The target is the ImmA/IrrE family metallo-endopeptidase from Enterococcus diestrammenae.

Target sequence: MDAERLMSQYPELEYKFEPLMPEVQKGLIIDQVVYLNPDQRSEELTCTVAEEISHYLTSSGDITDLKKQEARKQEAKARRFAATMLIKPEDFIEIHKEGLDALWECAAHLEVTEEVLRTAIAEYSRKFPRGLTYGGYVMFFRPNGTISMLQPF

Starting minibinder: SKEKAQYRALIAKFQAELDAIYAKYPEYATQKDRPFNLGSGKLDPNSEKYLRRRSVALSDALNYYKELAAQ

Predicted structure:
């Protein structure tokens, strides 16, 4: 999945590249406008777009950040949401079929960072603790960050 | 039901396959640290690497279908 496809899925948001953003700032959402730092690699830009969309989807605008712990929990929730936005069940089937067996190989193939892939596996494990049937496979996402799957038929 | 009979058939099939793997590689039955199990779809089905990963998948599937059959 690339940044342009993600943007097309959320046409209610406006997307603007802002070259005047501080170098360390990758993205920002204000009033349904996603501002993007143009100085990013393709994989990084895709992650930035997913994170800003996830902030839009997971933030009600009623959140009052009274404590640093609460702010960190909201950021973690947004990162988990973004990871499952970027990585779908068919992607795990694809890397299985391609014979990729190391985390870095799988992440490179899916055009995401290892951290995003690791985060997605953890979130699938939380959402589907018993397993997930999809695409003729049954998939198991273990809490230790590993995946197993087979075709039962 | 028809679905539960199908689940029981899968349980029997997977248990027999898992038992055969454990007969060949008994250490897999007691191994606590299981390998990262992505990307086994192109491995030779007779290889040790495939069978080790297959045993993890079969064990997970047995737990899954046993729960479904018990509902």
């Amino acid at each position: 999945m690339d940044a342009e496809r993600l943007m097309s899925q959320y046409p209610e948001l406006e997307y603007k590249f802002e070259p005047l953003m501080p170098e360390v700032q990758k993205g920002l959402i204000i009033d349904q406008v996603v501002y993007l730092n143009p100085d990013q690699r393709s994989e990084e830009l895709t992650c930035t777009v997913a994170e800003e969309i996830s902030h839009y989807l997971t933030s009600s605008g009623d959140i009052t950040d009274l404590k640093k712990q609460e702010a960190r929990k909201q950021e973690a929730k947004a990162r988990r949401f973004a990871a499952t936005m970027l990585i779908k069940p068919e992607d795990f089937i694809e890397i299985h079929k391609e014979g990729l067996d190391a985390l870095w190989e799988c992440a490179a193939h899916l055009e995401v960072t290892e951290e995003v892939l690791r985060t997605a596996i953890a979130e699938y494990s939380r959402k589907f603790p018993r397993g997930l049937t999809y695409g003729g496979y049954v998939m198991f996402f273990r809490p230790n960050g590993t995946i197993s799957m087979l075709q039962p038929f | 039901s028809k679905e539960k009979a199908q689940y029981r058939a899968l349980i029997a099939k997977f248990q027999a396959e898992l038992d055969a793997i454990y007969a060949k590689y008994p250490e897999y039955a007691t191994q606590k640290d299981r390998p990262f199990n992505l990307g086994s779809g192109k491995l030779d089905p007779n290889s040790e690497k495939y069978l080790r990963r297959r045993s993890v998948a079969l064990s997970d599937a047995l737990n899954y279908y046993k729960e479904l059959a018990a509902q």

All structures and outcomes here are computed predictions about the interface, and none is measured.

The first candidate, F14→V + G39→Y + E67→D in the binder, gives a large loss in predicted affinity. F14, in the first helix, lies against the target's L150 and P152, whereas the smaller valine meets F153 instead. In the binder's loop, Y39 leans on target H96 and gives up glycine's backbone hydrogen bond with target L100. Position 67 stays peripheral. Lost hydrophobic cover is a plausible cost, and the starting design remains the reference.

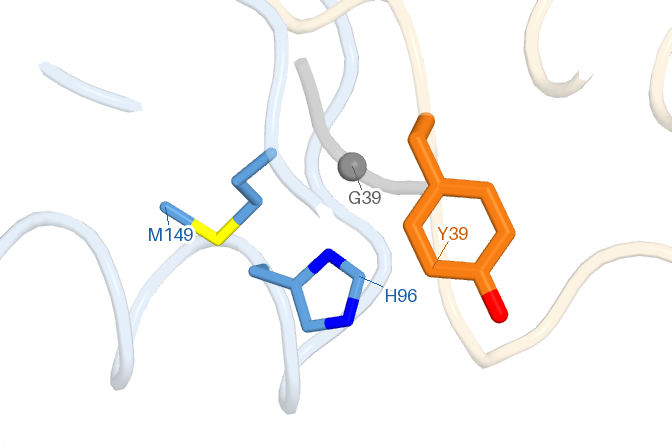
G39→Y near target H96 and M149, with the old binder laid onto the new pose, the old side chain gray, the new one orange and target residues blue. The close-ups each come from a single predicted structure, whose polar contacts are dashed; a bond that most other predictions lack is treated as absent in the text.

The R34→L + E67→W candidate is a keeper, predicted to bind better. In the loop, R34 puts a positive charge near the target's R142, and leucine removes that likely repulsion while making little contact itself. In the third helix, tryptophan lays its broad ring against target R130, which glutamate only grazes. Binder V56 also settles against R142. Either swap may account for the gain, and both enter the new reference.

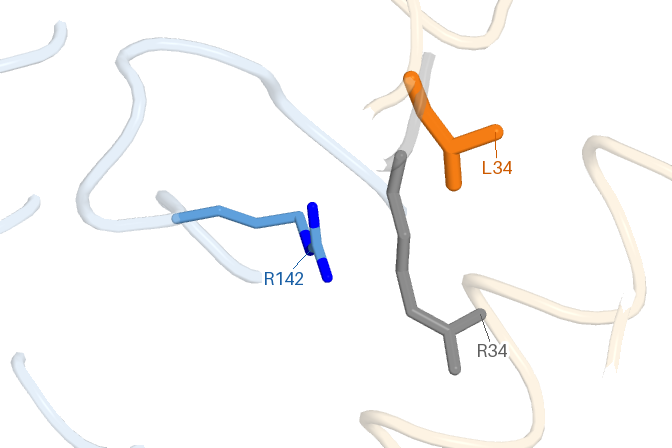
R34→L beside target R142.

For G39→S + G41→T + K42→H, the model expects binding to rise. G39 has only glancing contacts in the current reference, but serine rests against the target's H96 and G99 and hydrogen-bonds to the H96 backbone. T41 also bonds to that backbone and adds side-chain contact. H42 trades lysine's salt bridge with target E98 for contact with G99, and binder Q31 gains a hydrogen bond to target R142. Small hydroxyl side chains seem suited to the exposed backbone at this helix end. All three swaps carry forward into the reference.

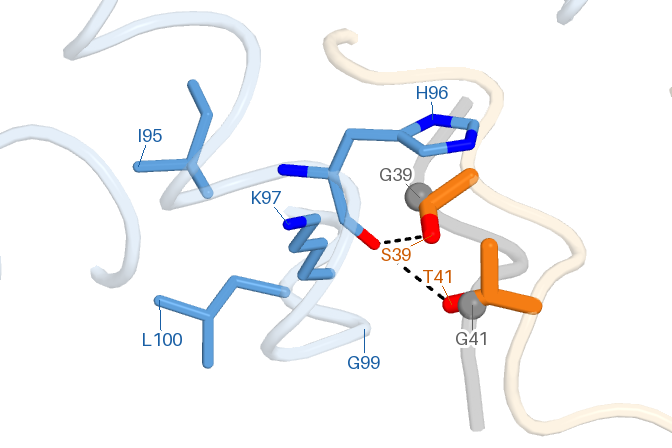
G39→S and G41→T among target I95, H96, K97, G99 and L100.

Q6→R + D60→A in the binder weakens predicted binding. Arginine in the first helix keeps glutamine's contact with target F153. In the third helix, D60 touches the target's F140, forms a salt bridge with R142 and hydrogen-bonds to S148, while alanine retains only the F140 contact. The missing polar interactions are the likelier cause, and the reference stands.

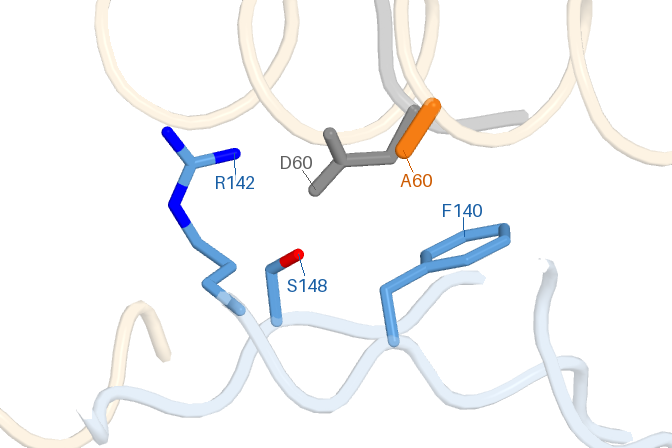
D60→A with target F140, R142 and S148.

The F14→Y + T41→V change is about neutral for predicted binding. Tyrosine keeps an aromatic ring on target L150, though it loses P152. Valine, similar in shape to threonine, touches the target's H96 and K97 but has no hydroxyl to bond with the H96 backbone. New backbone-directed hydrogen bonds, from binder F36 to target D101 and from binder H42 to target K97, may compensate. Neither swap is adopted.

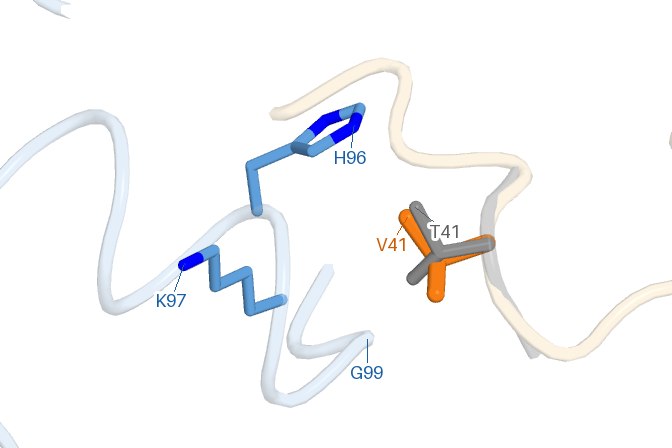
T41→V near target H96, K97 and G99.

What S39→D + R53→V + V56→Y does to modelled binding is reduce it sharply. D39 still hydrogen-bonds around the target's H96 and G99, so the clearer losses lie in the third helix. Valine cannot replace the salt bridge from R53 to target D101, and Y56 only skims target R142, against which V56 fits. Binder K49 picks up a bridge to D101, but the candidate is still discarded.

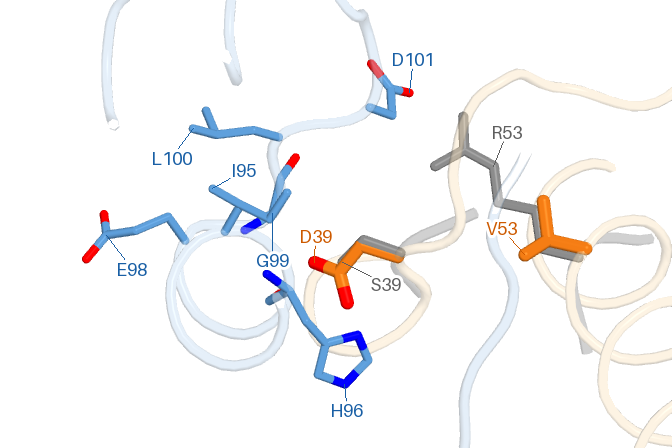
S39→D and R53→V with target I95, H96, E98, G99, L100 and D101.

Candidate D60→Y + Y64→D + W67→Y shows a large loss in computed affinity. The binder adopts a different pose, in which none of these third-helix positions holds a lasting contact. In the reference, Y64 spreads over the target's R130, G131, V138 and F140 and hydrogen-bonds to T133, a surface that a short, charged aspartate is ill suited to cover. With the D60 salt bridge and the W67 contact also gone, the helix probably loses its anchorage.

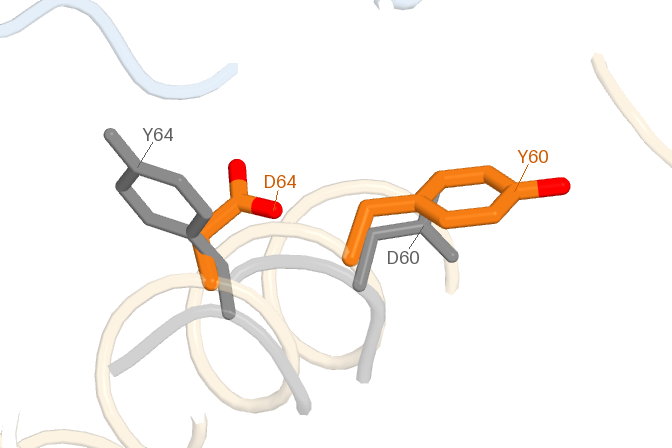
Y64→D and D60→Y, with the old binder laid onto the new pose and no target residue close enough to draw.

The F14→A + N37→W + V56→D candidate is one to drop, predicted to bind far worse. Loop residue N37 hydrogen-bonds to the backbones of the target's L100 and D101. Tryptophan keeps the L100 bond and reaches target H96, I147 and M149, but loses the D101 bond. A14 abandons target L150 and P152 for F153, and D56 hardly engages target R142 despite its opposite charge. The indole's wider reach does not appear to offset these losses.

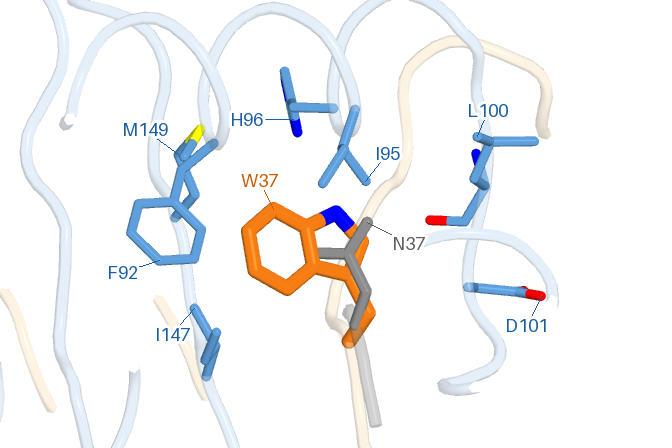
N37→W among target F92, I95, H96, L100, D101, I147 and M149.

For N37→R + A61→L, the model expects binding to fall steeply. It cannot place this binder reliably, so the new contacts are unknown. In the reference, N37 fits against the target's I95 and D101, and A61, in the third helix, sits against F140 and L150. Both swaps enlarge a side chain in close contact, which suggests crowding, although either could be responsible.

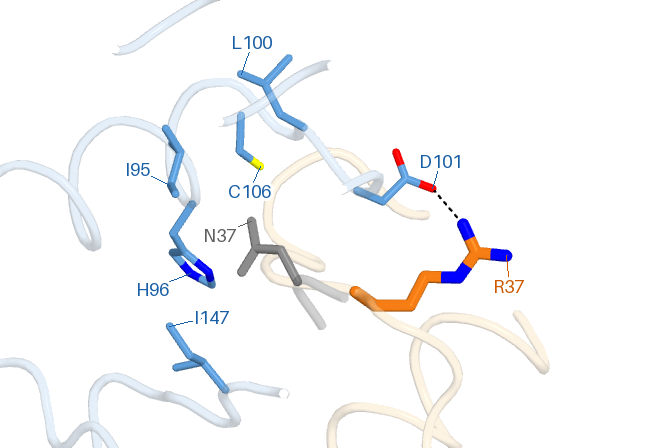
N37→R in an uncertain pose, with target I95, H96, L100, D101, C106 and I147.

S39→G + W67→D in the binder weakens predicted binding. Returning to glycine removes serine's hydrogen bond to the target's H96 backbone and loosens contact with H96 and G99. D67 still touches target R130 and even forms a salt bridge with it. That new charge pair is apparently too little to make up for losing the hydroxyl and the large ring together.

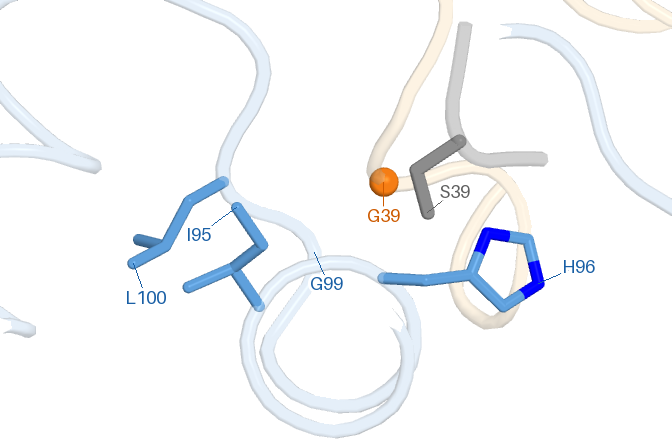
S39→G near target I95, H96, G99 and L100.

The F14→W + R53→K + R54→L change greatly hurts predicted binding. Yet W14 still lies on the target's L150 and P152, K53 keeps the salt bridge to D101, and position 54 remains marginal. Elsewhere, binder K13, Q31 and L58 lose their contacts with target P152, R142 and L150, respectively. The contacts at the swapped positions do not explain so large a drop.

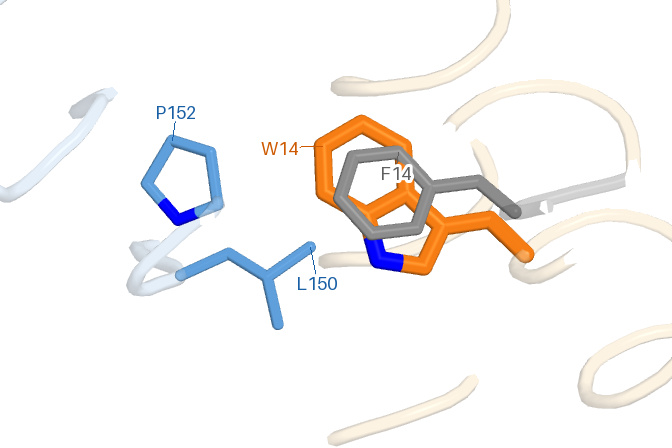
F14→W against target L150 and P152.

What Q31→S + N37→T + H42→S does to modelled binding is reduce it. Each of these loop side chains becomes shorter. S31 no longer reaches target R142, and S42 only brushes target E98 and G99. T37 keeps the main-chain bond with target D101 but loses the bond to L100. Neighbouring binder F36 also loses target C106, L117 and its backbone pairing with I147, suggesting that the loop's contacts depend on one another.

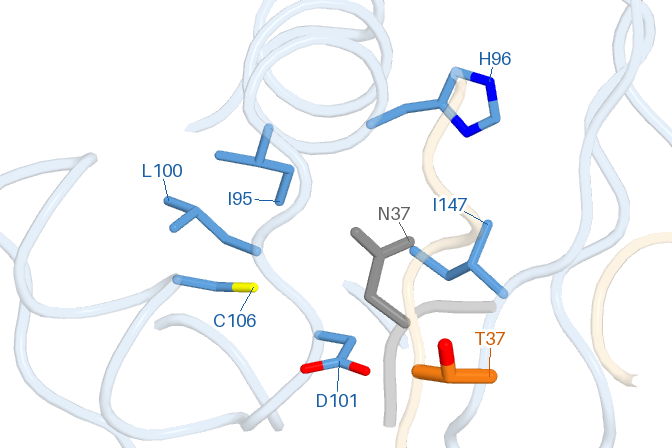
N37→T with target I95, H96, L100, D101, C106 and I147.

Candidate S39→N + V56→W + W67→Y registers a loss in predicted affinity. N39 still bonds to target H96, now through its own backbone, but lets go of G99. W56 makes scant contact with target R142 despite its size, while Y67 stays on target R130. Binder D33 gains a salt bridge to R142, but binder F36 again loses target L117 and its pairing with I147. A less well seated loop may contribute to the decline.

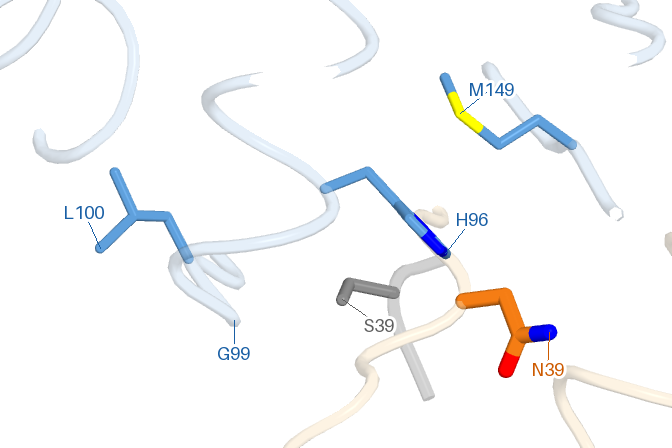
S39→N near target H96, G99, L100 and M149.

The F14→A + D60→Q candidate is set aside, predicted to bind worse. Glutamine touches target F140 and hydrogen-bonds to R142 and S148, preserving much of aspartate's role, but without a charge it forms no salt bridge. A14 again leaves target L150 and P152, and binder L10 and K13 lose P152 too. The missing charge and the missing ring are both plausible costs, and this candidate cannot separate them.

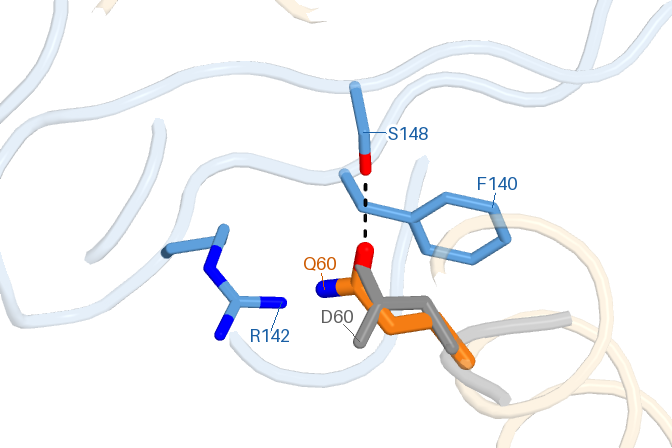
D60→Q with target F140, R142 and S148.

For F14→R + V56→Y, the model expects binding to fall markedly. Arginine hydrogen-bonds to the backbone of target Q151 but gives up the nonpolar contact with L150 and P152. Y56 bonds to target R142 through its backbone in place of valine's side-chain contact. Binder A61 also leaves L150. The new hydrogen bonds seem a poor exchange for close hydrophobic fit.

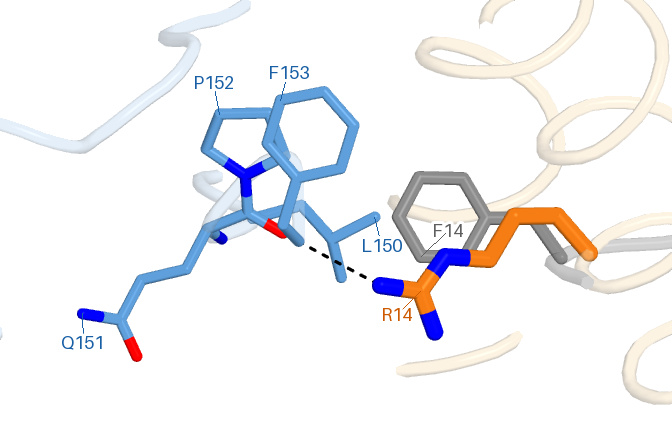
R14, from the F14→R swap, near target L150, Q151, P152 and F153.

Q31→R + A61→L in the binder severely weakens predicted binding. R31 loses glutamine's hydrogen bond to target R142, whose charge it now shares. L61 adds target V138 to alanine's contacts with F140 and L150, but binder F14 loses L150, and binder L10 and K13 lose P152. The larger leucine may displace the first helix, a reading consistent with the other poor result containing A61→L.

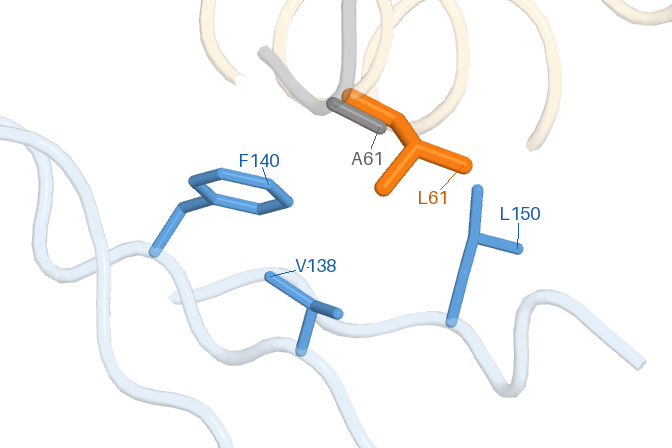
A61→L against target V138, F140 and L150.

The F36→L + S39→A change hurts predicted binding. From the loop, F36 reaches into a hydrophobic pocket lined by the target's A102, L103, C106, L117, I121 and I147. Leucine remains there but loses A102, L117 and the backbone pairing with I147. A39 lacks the hydroxyl that bonds to the target's H96 backbone. An underfilled pocket and a lost hydrogen bond could each contribute.

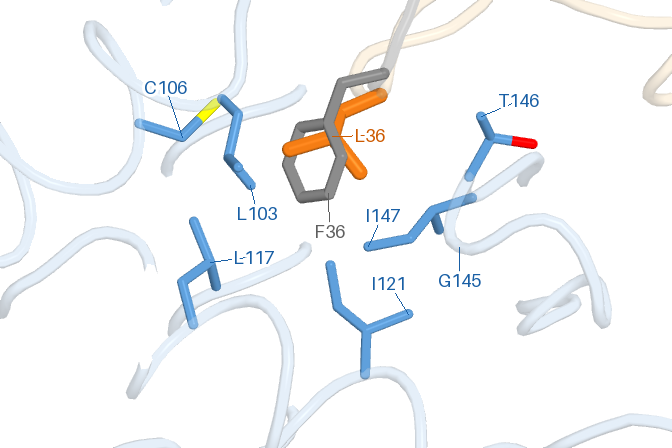
F36→L with target L103, C106, L117, I121, G145, T146 and I147.

What H42→T + D60→W does to modelled binding is reduce it. Threonine has only a light touch on target G99, where histidine rests. W60 lies against the target's F140 and R142 but forms neither the salt bridge nor the hydrogen bond to S148. Binder A57 and A61 also come away from target L150. Bulk seems unable to stand in for the carboxylate, and the reference is unchanged.

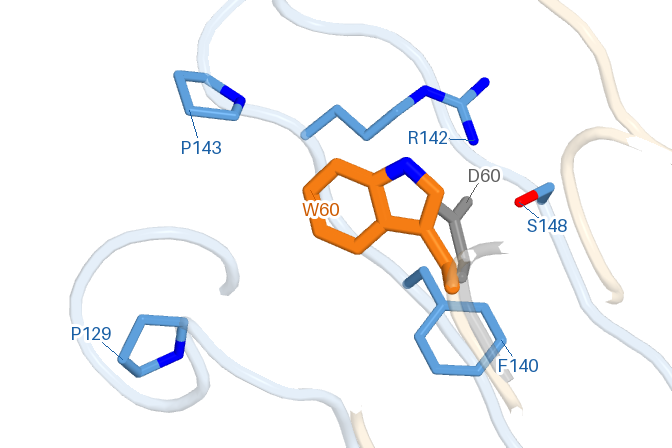
D60→W with target P129, F140, R142, P143 and S148.

The best design overall comes from the third candidate and carries R34→L + G39→S + G41→T + K42→H + E67→W. It is predicted to bind better than the start, with a confidently modelled interface.

Final sequence: SKEKAQYRALIAKFQAELDAIYAKYPEYATQKDLPFNLSSTHLDPNSEKYLRRRSVALSDALNYYKWLAAQ

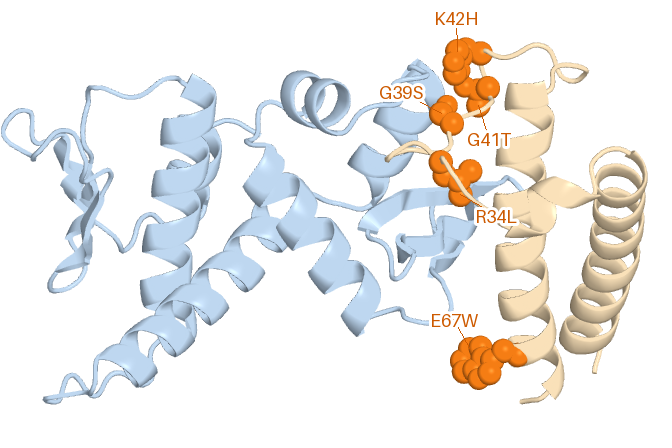
The final complex, with the target pale blue, the binder pale orange and side chains that differ from the start shown as orange spheres.

Because the swaps come in groups, the preferences at single positions are inferences. In the binder's loop, the predictions favor phenylalanine at 36 to fill the pocket around target L103, C106 and L117, and asparagine at 37 to bond with the target's L100 and D101 backbones. They favor small hydroxyl residues at 39 and 41 facing target H96, although valine at 41 appears tolerable, and histidine at 42 against target G99.

On the helices, they favor phenylalanine, or possibly tyrosine, at binder position 14 over target L150. Binder position 60 is best served by aspartate, paired with the target's R142 and S148, and position 53 by arginine, paired with D101. Compact V56 and A61 suit the close fit to the target's strands, while aromatic Y64 and W67 cover the region around target R130.

The predictions discourage positive charge at binder positions 31 and 34 near target R142, bulky side chains at 37, 56 and 61, and loss of the rings at 14, 36 and 64 or the carboxylate at 60. They favor a new contact most when it leaves the neighbouring ones intact.